Tuning a minibinder against a TerB family protein

The target, a TerB family tellurite resistance protein from Pirellulales (possibly a single domain of it): MMAMGGFSGRSSELEEKFFRERDMQLLEALREKTAAAERRKALAEASGITHDGLLEKLETLGLTGQTLAALLLAPLIEVAWADGTLHEKERLAVMGALRQKGIDSQHPAYQLLEDWLRRKPDPQLLEVWKEYVASLAEVLGEEERKELRDDLLQRAREVAEAAGGFFGFGGKISKREQELLDALAAAFD

The starting binder, 65 residues long: MTEEERQELMRRMNPAERFIFILIDFYFDALEFLGRRLGASEEELRIFRQWKREFEQFVRDSLER

Backbone model:
């Protein structure tokens, strides 16, 4: 535990730190549940995470048990990078907005997102995400899988439109972004 | 929040704000989604939903300024 301060002060400062404490509490609760031997065994059998190879790939990409939920963000990051580089000005604006929302450098999700926004992610990130989604699909029912798919695609389309604003494309979805959206949809088949 | 309200809030944001809002909003949905599938109790799910509602209120308050 590296940050020990209380959350007091002006409302703006409190709001800026809000998500850090909430996120740590959430991850701690999820870790406790996923540490249970029965739950871990069911997840491993359904997801394929029992194989050291997948766990090693997740670790190599900077993913841990504390940031596993953030893997679901990977396709949104891929869409943001689909048509080019994220310029330093835009990256700093995004990271500044994160800090304004209370997510700062002490949070593992901040560190992961900063890394993914600073440079184009490793090409294997999307492949590892596909493997994870396939493993997760064995725990999900068909309707739950469709809900995740539809929600992800909606968010990815919105990211493509927002990223178009970053790169000066006027918010339109490019041909390459549409191809990526189609590939993301196919991952749930 | 309803999908209509979510879209209205996003129209009031610049592109950088929209990008961050989409990521954080989806992150909270993902946490609840994974928590439910990984055996989170109803109390824990209520906490996750409460955290998302607080985030939504923070966004609304920020946009009124």
């Amino acid at each position: 535990m590296m940050a020990m301060g209380g959350f007091s002060g002006r409302s703006s400062e409190l709001e800026e730190k809000f998500f850090r404490e909430r996120d740590m509490q959430l991850l701690e609760a999820l870790r406790e549940k996923t540490a249970a031997a029965e739950r871990r065994k069911a997840l491993a059998e359904a997801s394929g995470i029992t194989h050291d190879g997948l766990l090693e790939k997740l670790e190599t990409l900077g993913l841990t048990g504390q940031t596993l939920a953030a893997l679901l963000l990977a396709p949104l990051i891929e869409v943001a990078w689909a048509d080019g580089t994220l310029h330093e000005k835009e990256r700093l604006a995004v990271m500044g907005a994160l800090r304004q929302k209370g997510i700062d450098s002490q949070h593992p999700a901040y560190q992961l997102l900063e890394d993914w926004l600073r440079r184009k992610p490793d090409p294997q990130l999307l492949e590892v995400w596909k493997e994870y989604v396939a493993s997760l699909a064995e725990v999900l029912g068909e309707e739950e899988r469709k809900e995740l798919r539809d929600d992800l695609l909606q968010r990815a389309r919105e990211v493509a439109e927002a990223a178009g604003g970053f790169f000066g494309f006027g918010g339109k979805i490019s041909k390459r972004e549409q191809e990526l959206l189609d590939a993301l949809a196919a991952a749930f088949d | 929040m309803t999908e209509e309200e979510r879209q209205e809030l996003m129209r009031r944001m610049n592109p950088a704000e929209r990008f961050i809002f989409i990521l954080i909003d989806f992150y909270f949905d993902a946490l609840e989604f994974l928590g439910r599938r990984l055996g989170a109790s109803e109390e824990e799910l209520r906490i996750f939903r409460q955290w998302k509602r607080e985030f939504e209120q923070f966004v609304r308050d920020s946009l009124e300024r």

The site is mostly helical. Target residues Ala69, Leu72, Leu73, Leu76, Leu136 and Leu148 form a hydrophobic surface, bordered by the charged Glu144, Asp151, Arg155 and Glu158. The binder lays its second helix along this surface, with its first helix near the target's Gln154 and Glu158 and its third toward the target's N-terminal region. All structures and binding outcomes here are computed, and none has been measured. Each design is made from, and compared with, the best design so far.

The first design carries Arg6Ile and is predicted to be very harmful. Arg6, in the binder's first helix, forms a salt bridge with target Glu158, despite lying near the like charge of target Arg155. With isoleucine there is no reliable model of the complex. A short hydrocarbon cannot pair with a carboxylate, so the missing bridge is a plausible cause.

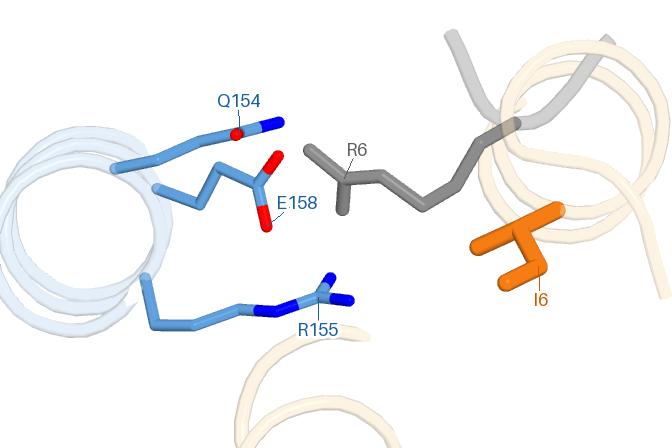
Arg6Ile beside target Gln154, Arg155 and Glu158, with the old side chain gray, the new one orange and target residues blue, as in all close-ups. These views use one predicted model apiece and draw its polar contacts as dashes; the text goes by what most predictions agree on, which may be fewer bonds.

With Arg37Val, predicted affinity rises. Arg37, late in the second helix, lies against target Leu140 and Glu144 and forms a salt bridge with the latter. Valine gives up the bridge and keeps Leu140, while binder Leu23 picks up target Ile77 and binder Phe33 picks up Glu144. A compact nonpolar group may let the helix settle better here. Val37 is carried forward.

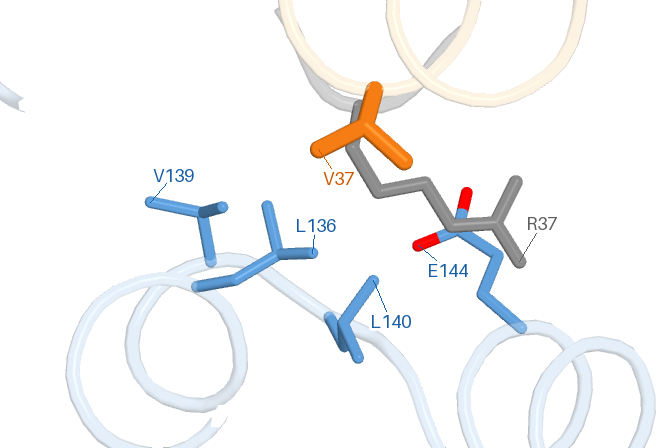
Arg37Val with target Leu136, Leu140 and Glu144.

Arg6Gly + Ile22Val + Leu31Glu + Phe33Leu is predicted to be severely damaging, and no credible binding mode emerges. The edits remove the bridge to target Glu158, shorten the side chain lying on target Arg155, Glu158 and Val159, put a charge where leucine meets target Ala69, and shrink the group covering target Leu140 and Leu148. Losing Arg6 could suffice, though any of these may contribute.

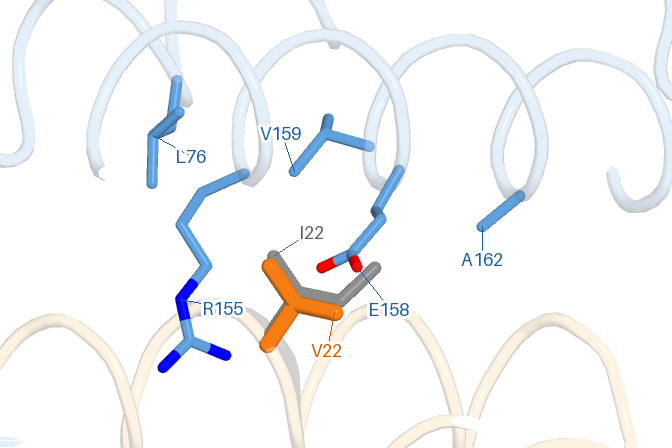
Ile22Val with target Leu76, Arg155, Glu158 and Val159.

Phe55Leu is predicted to be neutral. Neither side chain at this third-helix position makes lasting contact with the target, so the interface has little to gain or lose. The binder keeps Phe55.

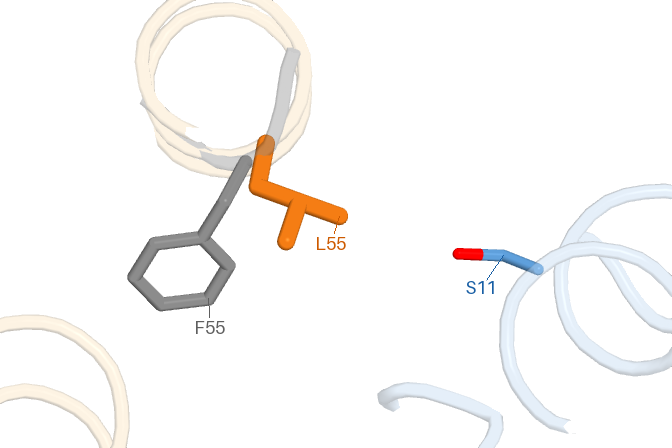
Phe55Leu and target Ser11, with the old binder superposed on the new pose.

For Arg6Thr, predicted affinity falls sharply, and the binder cannot be placed with confidence. Threonine is polar, but it is short and uncharged and cannot replace the salt bridge to target Glu158. Since isoleucine does as badly, the position seems to need arginine's reach and charge.

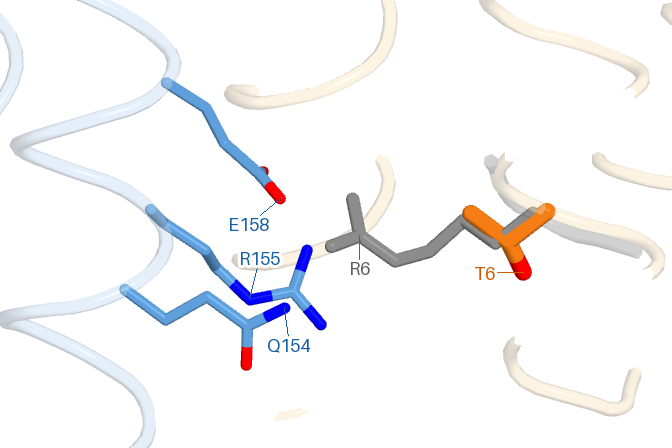
Arg6Thr near target Gln154, Arg155 and Glu158, with the variant superposed on the earlier design's pose.

Gln7Asn + Leu34Met + Val37Ile + Glu44Val is predicted to be strongly deleterious, leaving no dependable complex. Asparagine may be too short for Gln7's hydrogen bond to target Glu158. Methionine replaces a branched side chain nestled among target Leu68, Ala69, Leu72 and Leu136, and isoleucine adds bulk against target Leu140. Binder Glu44 has no stable target partner. The effects cannot be separated.

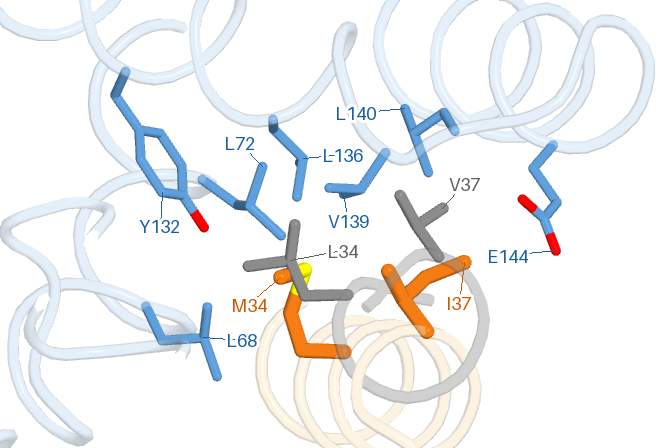
Leu34Met and Val37Ile with target Leu68, Leu72, Leu136 and Leu140.

Ala16Ser + Phe26Leu + Tyr27Phe + Val37Thr brings a large decrease in predicted affinity, again without a trustworthy pose. Binder Phe26 sits centrally, against target Leu72, Leu73, Leu76, Asp151, Leu152 and Arg155, and leucine may underfill that space. The other edits add a hydroxyl near target Val94, remove one beside target Ala69, Ala70 and Leu73, and add one against target Leu140. None is tested alone.

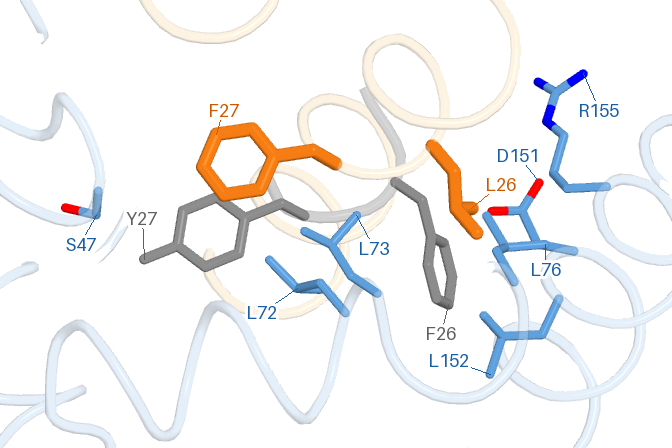
Phe26Leu and Tyr27Phe with target Leu72, Leu73, Leu76 and Leu152.

Pro15Ala + Phe26Leu + Glu54Gln + Phe58Met is predicted to be highly damaging, and the binder finds no convincing position. Pro15 only grazes target Ala162, Glu54 has no regular partner, and Phe58 rests on target Lys101. Phe26 is by far the most engaged of these residues and is also replaced in the preceding design, which makes it the leading suspect.

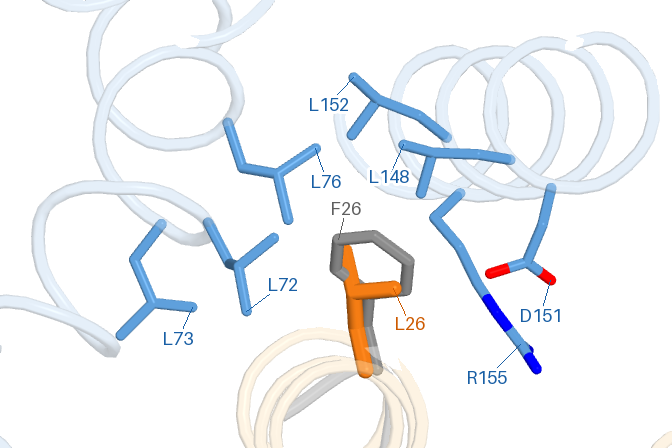
Phe26Leu among target Leu72, Leu73, Leu76, Leu152 and Arg155.

With Arg6Leu + Phe28Arg + Arg36His + Phe55Leu, predicted affinity drops steeply and the complex becomes uncertain. Salt bridges are at stake at both ends of the site, from binder Arg6 to target Glu158 and from binder Arg36 to target Glu147. Histidine is shorter than arginine and mostly uncharged. Phe28 has no persistent target contact and Phe55Leu alone changes little, so the lost arginines are the likelier explanation.

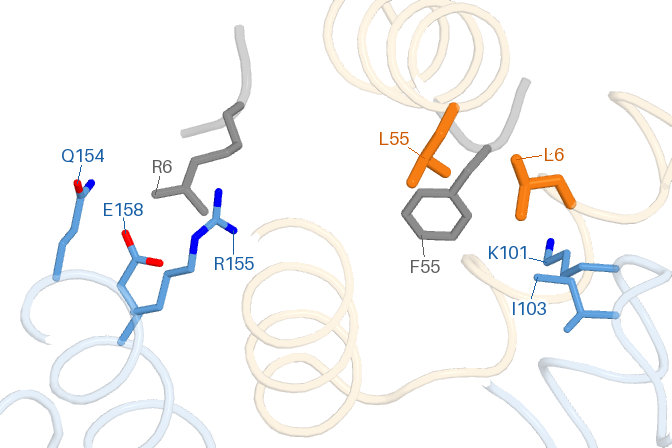
Arg6Leu and Phe55Leu with target Lys101, Arg155 and Glu158, the variant superposed on the earlier design's pose.

Tyr27Asn + Phe33His + Val37Tyr + Phe55Met is predicted to be very harmful and yields no reliable arrangement. Smaller, more polar groups replace the rings on target Ala69, Ala70 and Leu73 (position 27) and on target Leu140, Glu144, Glu147 and Leu148 (position 33). Tyrosine may also crowd Leu140, while position 55 is off the interface. Poorer hydrophobic packing is a reasonable guess, though no single edit can be blamed.

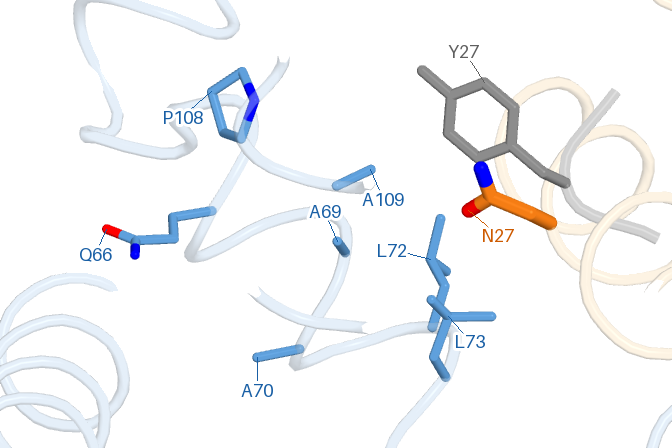
Tyr27Asn with target Gln66, Ala69, Ala70 and Leu73.

Leu34Pro + Leu38Ile is predicted to be severely deleterious. The binder shifts, and position 34 trades target Leu68, Ala69, Leu72 and Leu136 for Leu140 alone. Ile38 brushes target Leu68, Ala69 and Tyr132, where Leu38 has no steady partner, but that is little compensation. Proline also lacks the backbone NH a helix needs, so it probably distorts the main binding helix.

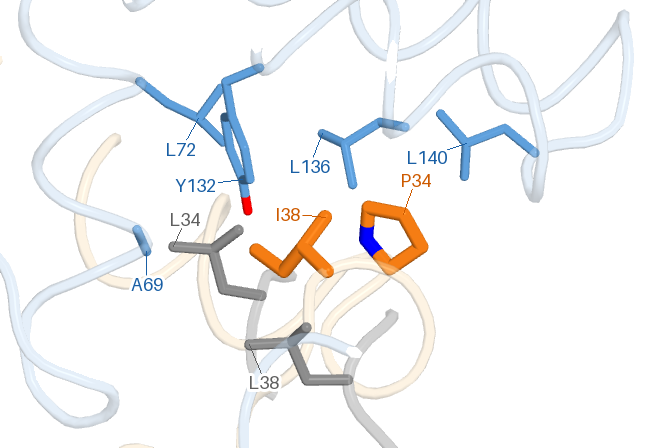
Leu34Pro and Leu38Ile with target Ala69, Leu72, Leu136 and Leu140, the old binder superposed on the new pose.

Gly39Ala is predicted to be harmless, though no improvement. This loop position stays clear of the target with either residue. The pose moves, with binder Phe19 gaining target Phe166 and binder Phe58 losing target Lys101, changes that may offset each other. Gly39 stays.

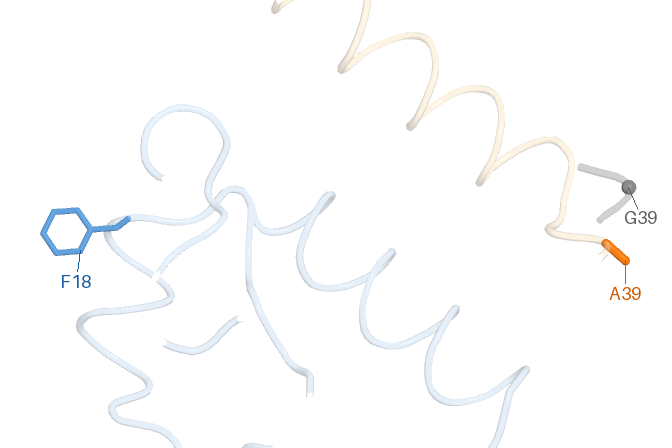
Gly39Ala and target Phe18.

For Ala16Leu + Phe26Arg + Arg36Gln + Phe48Tyr, predicted affinity decreases greatly and no clear pose remains. Arginine at position 26 would push a charge among the target's leucines and next to its Arg155, a poor match on both counts. The design also loses the salt bridge to target Glu147 and adds bulk near target Val94, so the cause may be shared. Position 48 makes no consistent target contact.

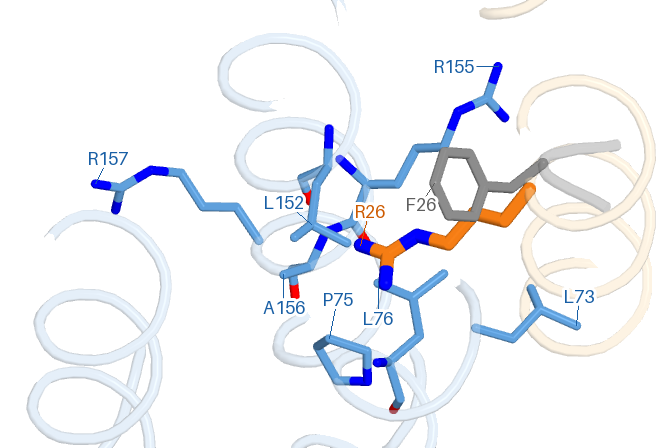
Phe26Arg with target Leu73, Leu76, Leu152 and Arg155, the variant superposed on the earlier design's pose.

Leu34Met + Leu38Tyr is predicted to be harmful. In a shifted pose, Met34 keeps target Ala69 and Leu72 but exchanges Leu68 and Leu136 for Tyr132. Tyr38 reaches target Leu43 and hydrogen bonds to Tyr132, while binder Phe33 loses target Glu144. The new peripheral contacts apparently do not repay the disturbed packing around Leu34.

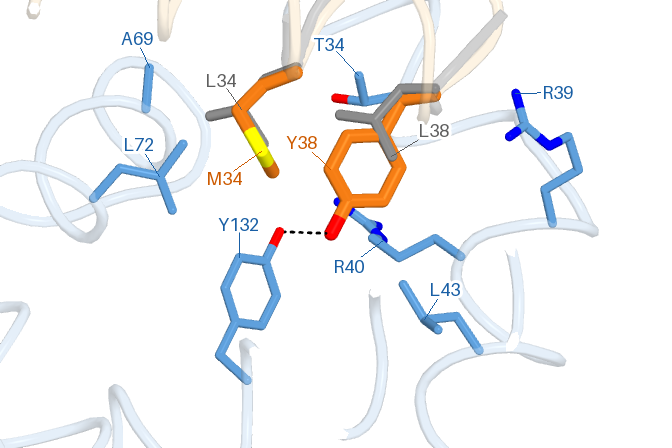
Leu34Met and Leu38Tyr with target Leu43, Ala69, Leu72 and Tyr132, the old binder superposed on the new pose.

Ala30Leu + Ile47Tyr is predicted to be advantageous. Ala30 touches target Leu72, and the larger leucine reaches Leu73 too. As the pose adjusts, binder Arg6 settles against target Arg155 and binder Phe19 against target Phe166. Binder Phe26 loses Leu72, and binder Asp29 moves away from the like charge of target Asp151. Position 47 stays off the target, so better filling at position 30 is the likelier cause, although it is not isolated. Both edits are kept.

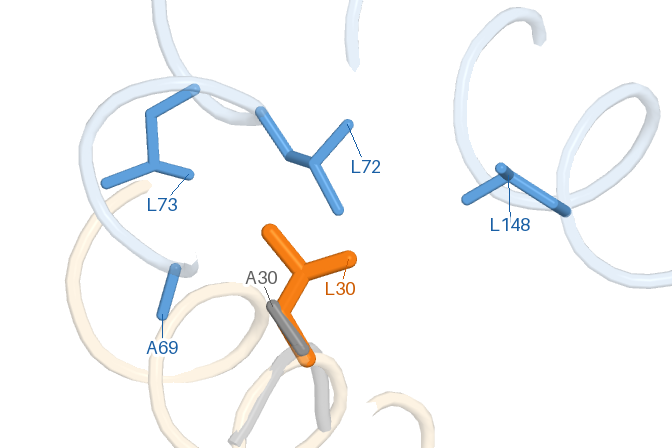
Ala30Leu with target Ala69, Leu72, Leu73 and Leu148, the old binder superposed on the new pose.

Arg6Glu + Ile22Leu + Arg36His + Ser62Asn is predicted to be strongly damaging, with no well-defined complex. Glu6 would face target Glu158 with the same charge, and His36 probably forfeits the bridge to target Glu147. Leu22 reshapes the contact with target Arg155, Glu158 and Val159, while Ser62 lies off the interface. The result fits every other replacement of Arg6.

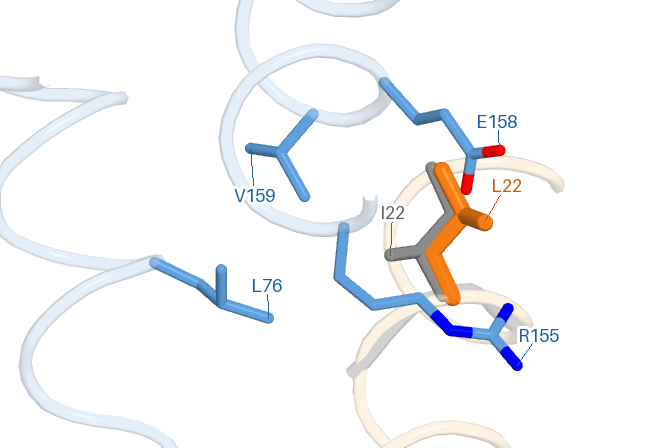
Ile22Leu with target Leu76, Arg155, Glu158 and Val159.

With Ala16Ser + Ile20Val + Tyr27Phe + Asp29Gln, predicted affinity increases. The binder shifts, and Ser16, where alanine makes only glancing contacts, hydrogen bonds to target Glu90. Val20 keeps target Val94 and exchanges Leu98 and Leu113 for Glu90 and Ala93. Phe27, lacking the hydroxyl, reaches target Gln66, Leu98 and Ile103 alongside Ala69 and Leu73. Gln29 replaces a salt bridge to target Arg155 with hydrogen bonds to both Asp151 and Arg155, which suits an amide that can donate and accept. Binder Asp25 also loses its bridge to Arg155.

All four edits are carried forward, and they share the credit. Ser16 and Phe27 also appear in the earlier design with Phe26Leu + Val37Thr, so its poor result probably stems from those other edits or from the different background.

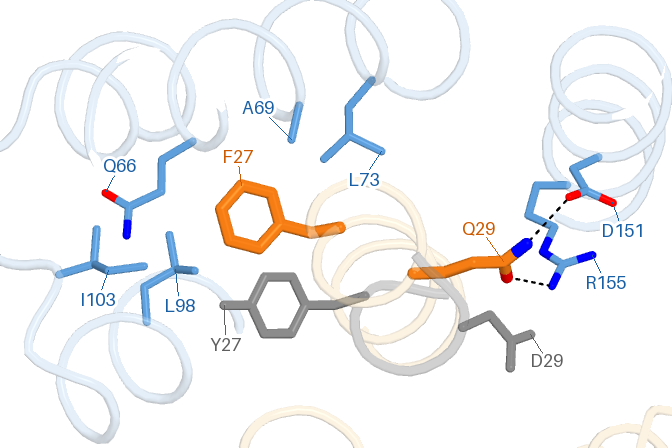
Tyr27Phe and Asp29Gln with target Ala69, Leu73, Leu98, Ile103, Asp151 and Arg155.

Phe19Lys + Glu44Asn + Phe48Tyr + Phe58Met is predicted to be beneficial. Phe19 lies against target Ala80, Leu86, Glu90, Leu117 and Val159. Lysine keeps Ala80, runs along target Ala162 and Ala163, and forms a salt bridge with Glu90, so it offers both a nonpolar stem and a matching charge. Binder Phe27 gains target Leu113, while binder Val20 loses Val94 and binder Leu23 loses Leu117 on the target. Positions 44 and 48 remain off the interface and 58 just skims target Gln100, making Lys19 the likely, though unproven, source of the gain. All four edits are kept.

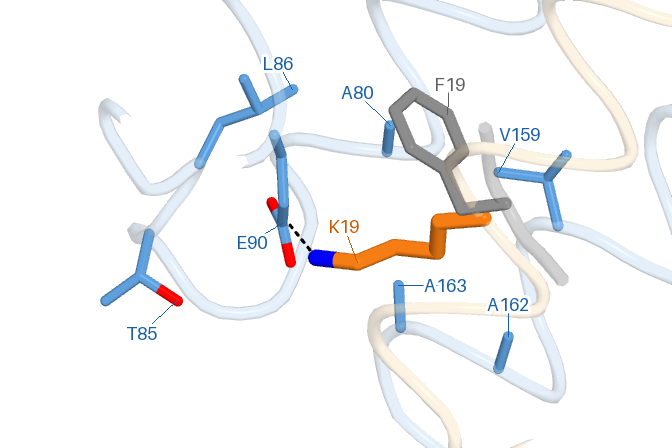
Phe19Lys with target Ala80, Leu86, Glu90, Ala162 and Ala163.

That design is the best overall, with a confidently modelled interface and much higher predicted affinity than the starting binder. Its sequence is: MTEEERQELMRRMNPSERKVFILIDFFFQLLEFLGRVLGASEENLRYYRQWKREFEQMVRDSLER

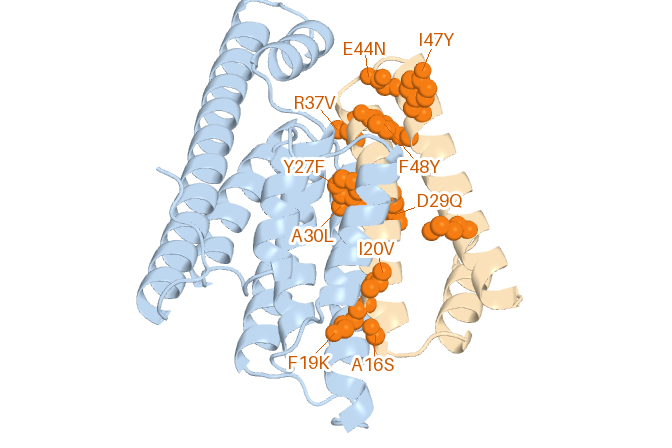
The whole final complex, with the target pale blue, the binder pale orange and side chains that differ from the start as orange spheres.

For this target, the predictions favor an intact second helix with a well-filled hydrophobic face. On the binder, that means Phe26 against target Leu73, Leu76 and Leu152, Phe27 reaching target Leu98 and Ile103, Leu30 and Leu34 over target Ala69 and Leu72, Phe33 on target Leu148, and a compact Val37 at target Leu140. Around that core they favor matched polar partners: binder Arg6 for target Glu158, Ser16 and Lys19 for target Glu90, Gln29 for target Asp151 and Arg155, and Arg36 for target Glu147. The evidence is firmest for Arg6 and Val37, which are tested by single edits, while the rest is inferred from combinations and contacts.

The predictions argue against replacing Arg6, shrinking or charging Phe26, putting polar groups on the hydrophobic face, and disturbing Leu34, especially with proline. Positions away from the target, such as the binder's 39 and 55, appear to accept conservative changes without gaining from them.